Scientist: The target is a response regulator receiver protein from Desulfovibrionaceae, possibly a single domain of it, with this sequence: MKTVLLVDDEENLRFALSSWLTGQGLSVLTAASGEEALEIVRGDPAVAVAVLDVNMPGLNGIETLAALKALRPELESIIVTGYPTVEYALEGQRLGASEYLSKPCDIHLLLEVVRKALSRAAQKPRWSNGPNDATGPVEAR

The starting minibinder is: SSLFEEAYVIQERFKEDAKKGKVSEETKRLLKILEKKVEKVDSPGTKEFLKEIVSRLKEEMEEVENQ

Colleague: All the structures and binding effects we discuss are predicted by computation, not measured.

Scientist: What happens with A7G/G45I in the binder?

Colleague: That variant is expected to be a much weaker binder, so the starting design remains the incumbent. The binder's Ala7, in helix 1, only grazes target Val86, while its Gly45, in helix 3, makes a backbone hydrogen bond to target Glu99. The variant has no reliable predicted placement, so its contacts are unknown. Glycine could loosen the first helix, or isoleucine could crowd the interface, but the effects can't be separated.

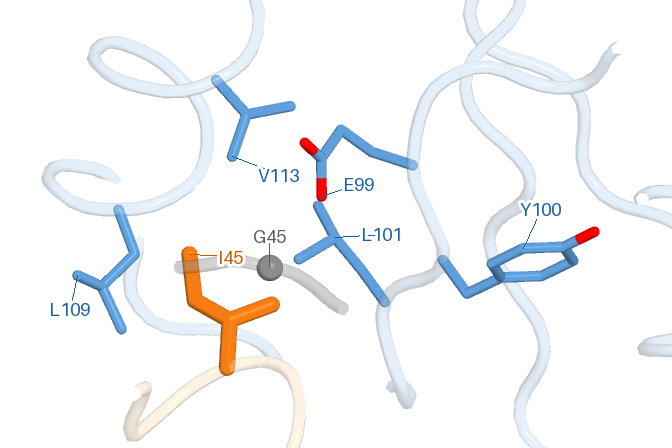
G45I near target Glu99, Leu101, Leu109 and Val113, with the old side chain in gray, the new in orange and target residues in blue. Each close-up shows one of several predicted models, with close polar atoms joined by dashes; only those that persist from model to model count as bonds in the text.

Scientist: And G45L alone?

Colleague: Much weaker binding is expected here too, and we keep the incumbent. Leucine reaches the target's Leu101, Leu109 and Val113, but binder positions 45 and 46 both lose their backbone hydrogen bonds to target Glu99. Glycine probably permits a close approach that a bulky side chain obstructs, even one that finds hydrophobic partners.

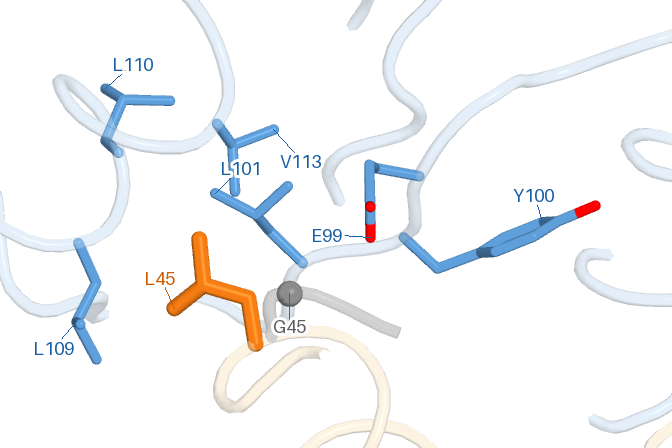
G45L with target Glu99, Leu101, Leu109 and Val113.

Scientist: How does Q11E/E48D fare?

Colleague: It is expected to be a weaker binder, so it is dropped. The binder's Gln11, in helix 1, hydrogen-bonds to target Glu87. Glutamate instead rests against target Val86 and puts a negative charge beside Glu87. In binder helix 3, Asp48 packs against target Leu109, which Glu48 only brushed. Trading a hydrogen bond for repulsion is a plausible cause, though either substitution could contribute.

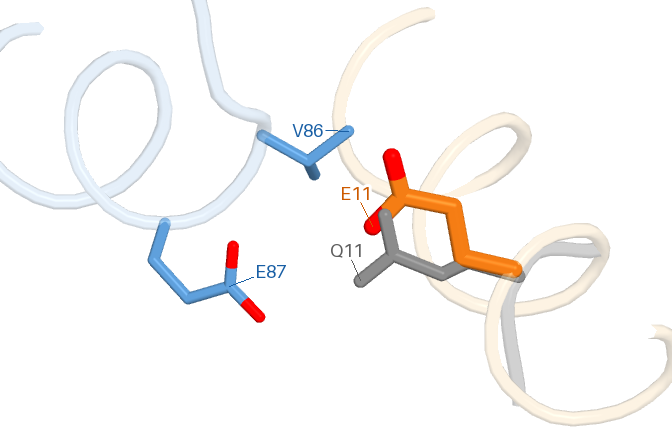
Q11E with target Val86 and Glu87.

Scientist: What about Q11L?

Colleague: The prediction is a much weaker binder, leaving the incumbent in place. Leucine cannot hydrogen-bond through its side chain and scarcely reaches target Glu87. New contacts elsewhere, such as binder Ala7 against target Val86, don't compensate. Both replacements at position 11 lose the bond to Glu87, which suggests that glutamine's amide matters.

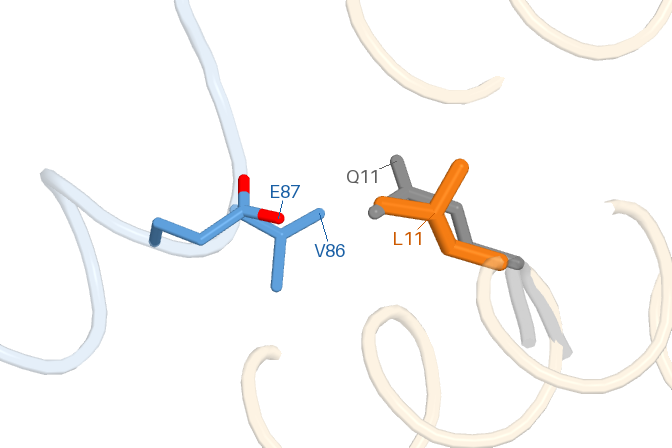
Q11L with target Val86 and Glu87.

Scientist: What does S43T/F49Y do?

Colleague: This variant is expected to be a stronger binder and becomes the incumbent. In the binder's loop, Ser43 hydrogen-bonds to target Glu99, whereas threonine packs against it. In helix 3, Phe49 sits among target Thr81, Pro84, Tyr100 and Leu101. Tyrosine occupies the same site, also touches target Thr85 and Ala89, and hydrogen-bonds to the Thr85 backbone. Its hydroxyl may anchor the ring, but the gain belongs to the pair of substitutions.

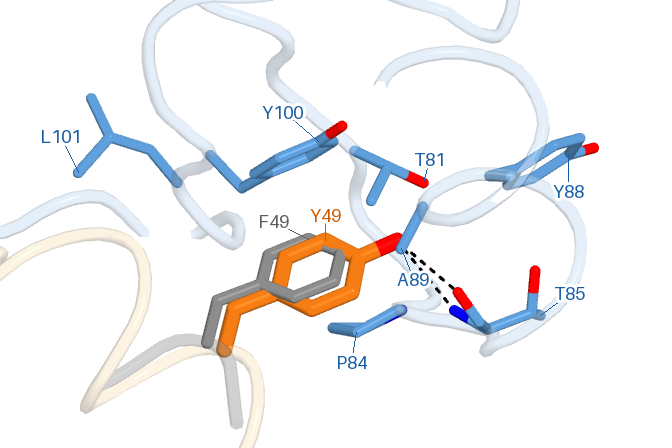
F49Y with target Thr81, Pro84, Thr85, Ala89 and Tyr100.

Scientist: And T43L on top of that?

Colleague: Expect a stronger binder again, so the incumbent now carries Leu43 and Tyr49. Like threonine, leucine packs against target Glu99, and binder Ile53 loses a contact with target Thr85. Those contacts don't explain the gain, although leucine may cover the nonpolar stretch of the glutamate side chain better.

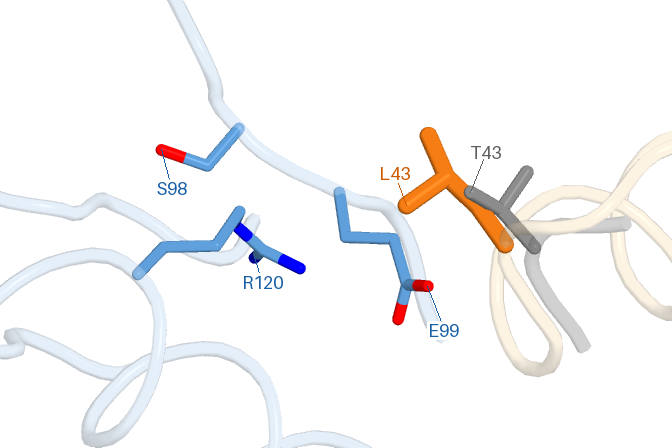
T43L with target Ser98, Glu99 and Arg120.

Scientist: How about Y8F/Y49I?

Colleague: It is expected to bind much more weakly and isn't kept. In binder helix 1, Phe8 preserves Tyr8's packing against target Val86 and Leu90. Ile49 still touches target Pro84, Tyr100 and Leu101 and adds Ser102, but loses Thr81, Thr85 and Ala89, along with the hydrogen bond. I suspect the smaller, branched side chain fills that site poorly, although removing Tyr8's hydroxyl may also matter.

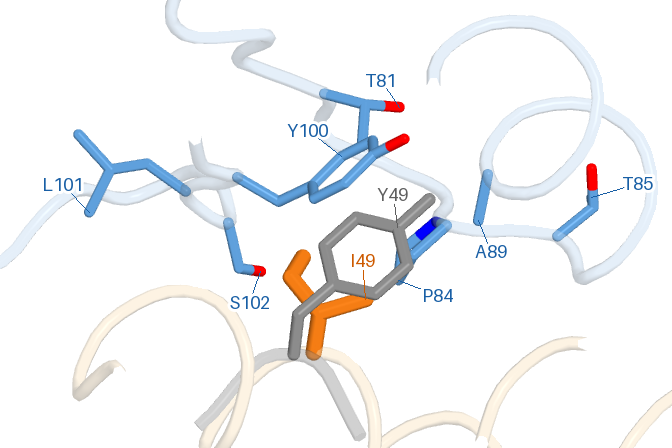
Y49I with target Thr81, Pro84, Thr85, Ala89, Tyr100 and Ser102.

Scientist: What comes of Y49K/I53L?

Colleague: A much weaker binder is predicted, and the incumbent stands. Lys49 hydrogen-bonds to the backbone of target Tyr83, but of tyrosine's packing partners it retains only Tyr100. Further along binder helix 3, Leu53 keeps Ile53's contact with target Val86 and adds Pro84 and Thr85. Binder Glu52 loses its packing on Pro84, and binder Arg56 its hydrogen bond to that residue. A flexible, charged chain seems a poor replacement for a ring in this largely nonpolar site.

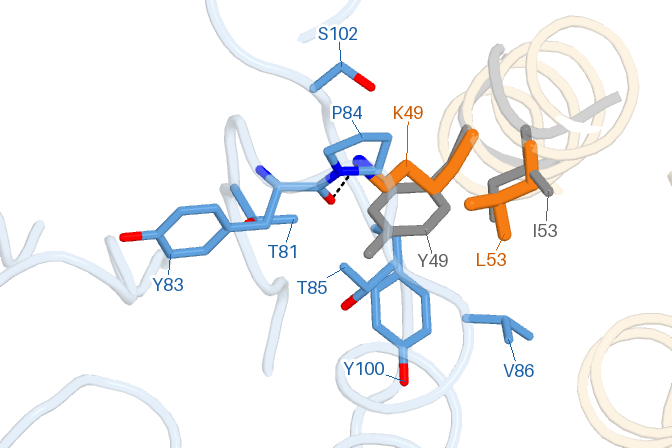
Y49K/I53L with target Thr81, Tyr83, Pro84, Thr85, Val86 and Tyr100.

Scientist: And I53L/R56H?

Colleague: Binding is expected to stay about the same, so the incumbent is retained. Leu53 again touches target Pro84, Thr85 and Val86. The binder's Arg56, also in helix 3, packs against target Tyr83 and hydrogen-bonds to it and to the Pro84 backbone, while histidine makes no lasting contact. The substitutions could offset each other, but leucine appears tolerable, which points to Lys49 as the main problem in the previous variant.

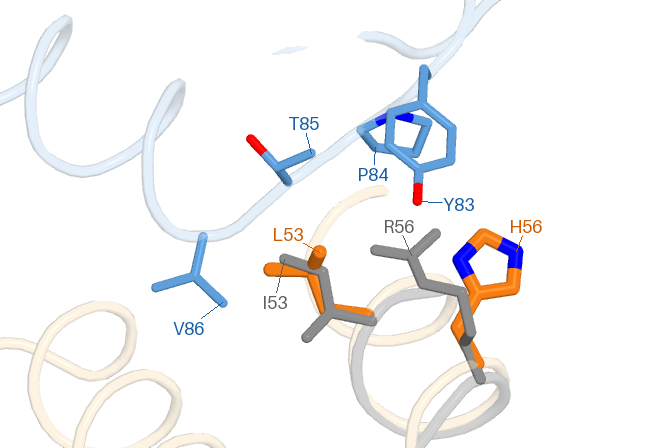
I53L/R56H with target Tyr83, Pro84, Thr85 and Val86.

Scientist: What is the effect of Y8I?

Colleague: That is expected to give a much weaker binder, and Tyr8 stays. Isoleucine still meets target Val86 and Leu90 and adds Glu87, so the contacts alone don't account for the drop. A broad ring may cover this patch of target helix better, and isoleucine's branching near the backbone may suit the binder's helix less.

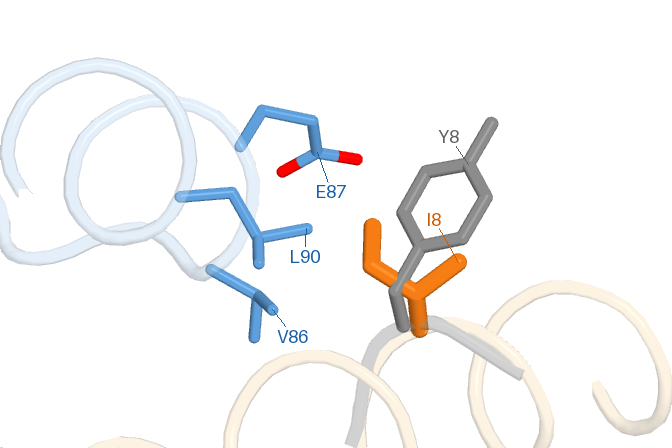
Y8I with target Val86, Glu87 and Leu90.

Scientist: How does F4E compare?

Colleague: It is expected to be a weaker binder than the incumbent and is set aside. The binder's Phe4, in helix 1, lies against target Ala89, Leu90 and Tyr100. Glutamate keeps those neighbours, adds target Gln93 and hydrogen-bonds to Tyr100. That bond probably cannot repay the cost of removing a charged group from water and placing it on a hydrophobic patch.

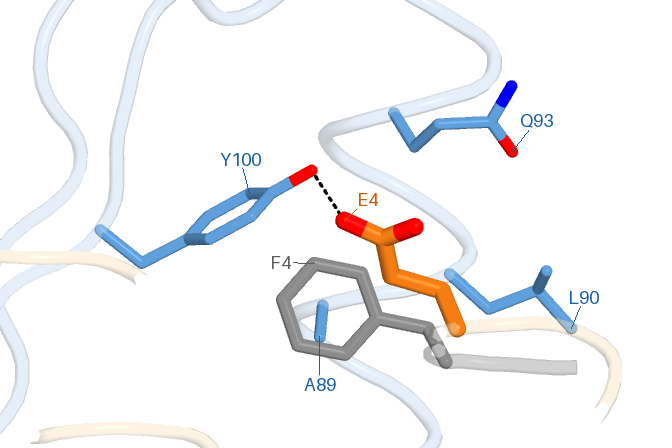
F4E with target Ala89, Leu90, Gln93 and Tyr100.

Scientist: What about R56K?

Colleague: No real change in binding is predicted, and Arg56 is kept. Lysine preserves the charge but holds none of arginine's contacts with target Tyr83 and Pro84. As with histidine, the loss seems to cost little, perhaps because water competes well for those hydrogen bonds.

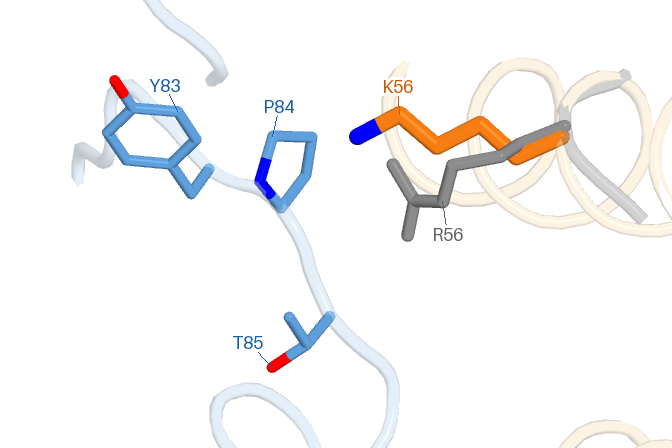
R56K with target Tyr83, Pro84 and Thr85.

Scientist: And E48Q?

Colleague: The variant is expected to bind about as well as the incumbent, which stays. Binder Glu48 packs against target Leu109, and its neutral counterpart makes no persistent contact. Neither the charge nor that packing appears to contribute much.

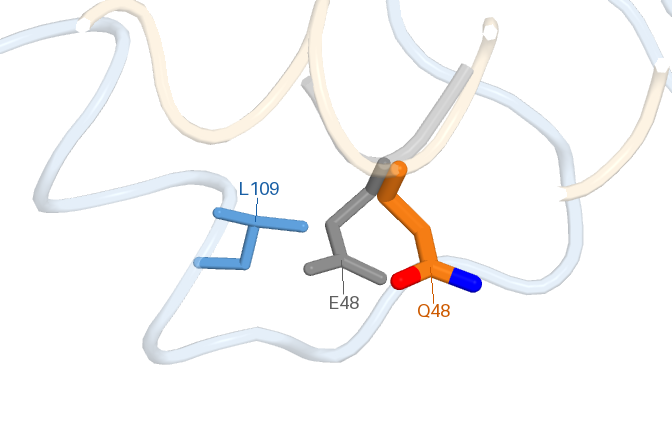
E48Q with target Leu109.

Scientist: What happens with S2M/F4K?

Colleague: Weaker binding is expected, so neither substitution is carried forward. Ser2, in the binder's opening loop, hydrogen-bonds to target Gln93, while methionine finds no stable partner. Lys4 keeps phenylalanine's neighbours and hydrogen-bonds to Gln93, as binder Glu5 now does too. A charge on the hydrophobic patch may again be the trouble, but losing serine's bond could share the blame.

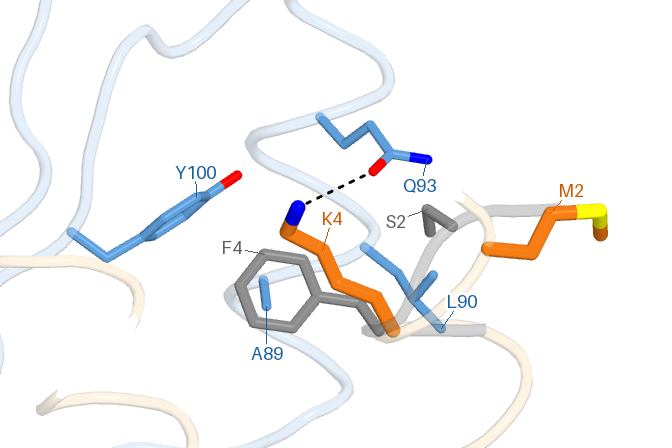
S2M/F4K with target Ala89, Leu90, Gln93 and Tyr100.

Scientist: How does F4M/E5Q do?

Colleague: The expectation is a weaker binder, and the incumbent is unchanged. Met4 touches target Ala89, Leu90 and Tyr100 just as phenylalanine does. Next door in binder helix 1, Glu5 skims target Leu90 and Gln93, and glutamine skims only Leu90. E5Q isn't tested alone, but every variant lacking Phe4 is predicted to be weaker. That suggests a flat, rigid ring matters beyond simple hydrophobicity.

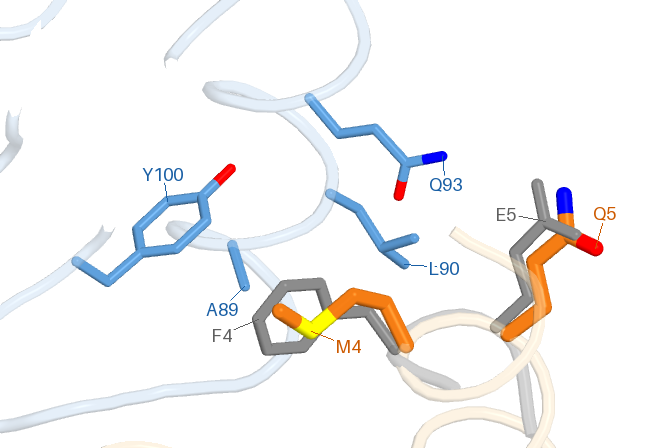
F4M/E5Q with target Ala89, Leu90, Gln93 and Tyr100.

Scientist: And P44L?

Colleague: Predicted binding is essentially unchanged, so we keep Pro44. Near the start of binder helix 3, proline packs against target Glu112 and Lys116. Leucine makes only glancing contact with target Glu99, Leu109 and Glu112, so proline's packing seems dispensable.

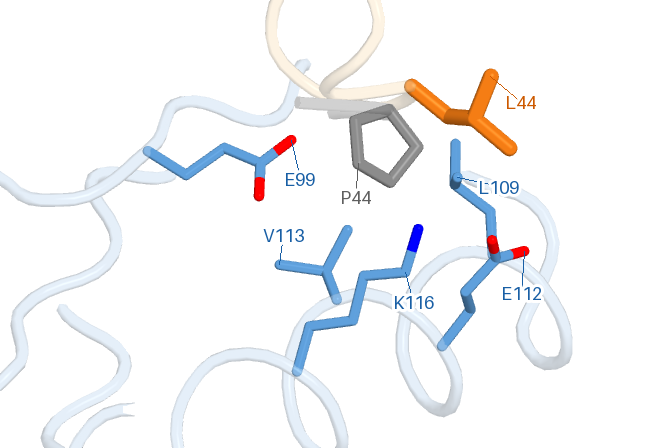
P44L with target Glu99, Leu109, Glu112 and Lys116.

Scientist: Which design comes out best overall?

Colleague: The one carrying S43L/F49Y relative to the start. It is expected to be a much stronger binder than the starting design, and its interface is predicted with confidence. Its sequence is: SSLFEEAYVIQERFKEDAKKGKVSEETKRLLKILEKKVEKVDLPGTKEYLKEIVSRLKEEMEEVENQ

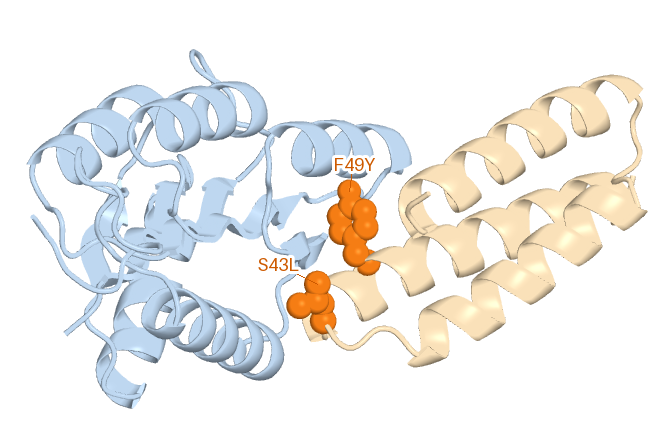
The whole final complex, with the target in pale blue, the binder in pale orange and the side chains of S43L/F49Y as orange spheres.

Scientist: So what does this target want from a binder?

Colleague: The predictions favor aromatic rings on its hydrophobic surfaces. Binder Phe4 covers target Ala89, Leu90 and Tyr100, and binder Tyr8 covers Val86 and Leu90. Binder Tyr49 fills the site around target Thr81, Pro84 and Tyr100 while hydrogen-bonding to the Thr85 backbone, though it is only ever changed alongside another residue.

They also favor glutamine at binder position 11 to pair with target Glu87, and leucine at 43 against target Glu99. Glycine at 45 appears to let the binder lie close to the target's strand, where it bonds to Glu99 and binder Thr46 bonds to Tyr100. Binder positions 44, 48 and 56 tolerate the replacements tried, and 53 seems to accept leucine as well as isoleucine.

The changes to avoid, on these predictions, are bulk at 45, loss of the amide at 11, and charged or aliphatic side chains in place of the rings. Extra contacts alone are a poor guide, since several variants gain them and are still expected to bind more weakly.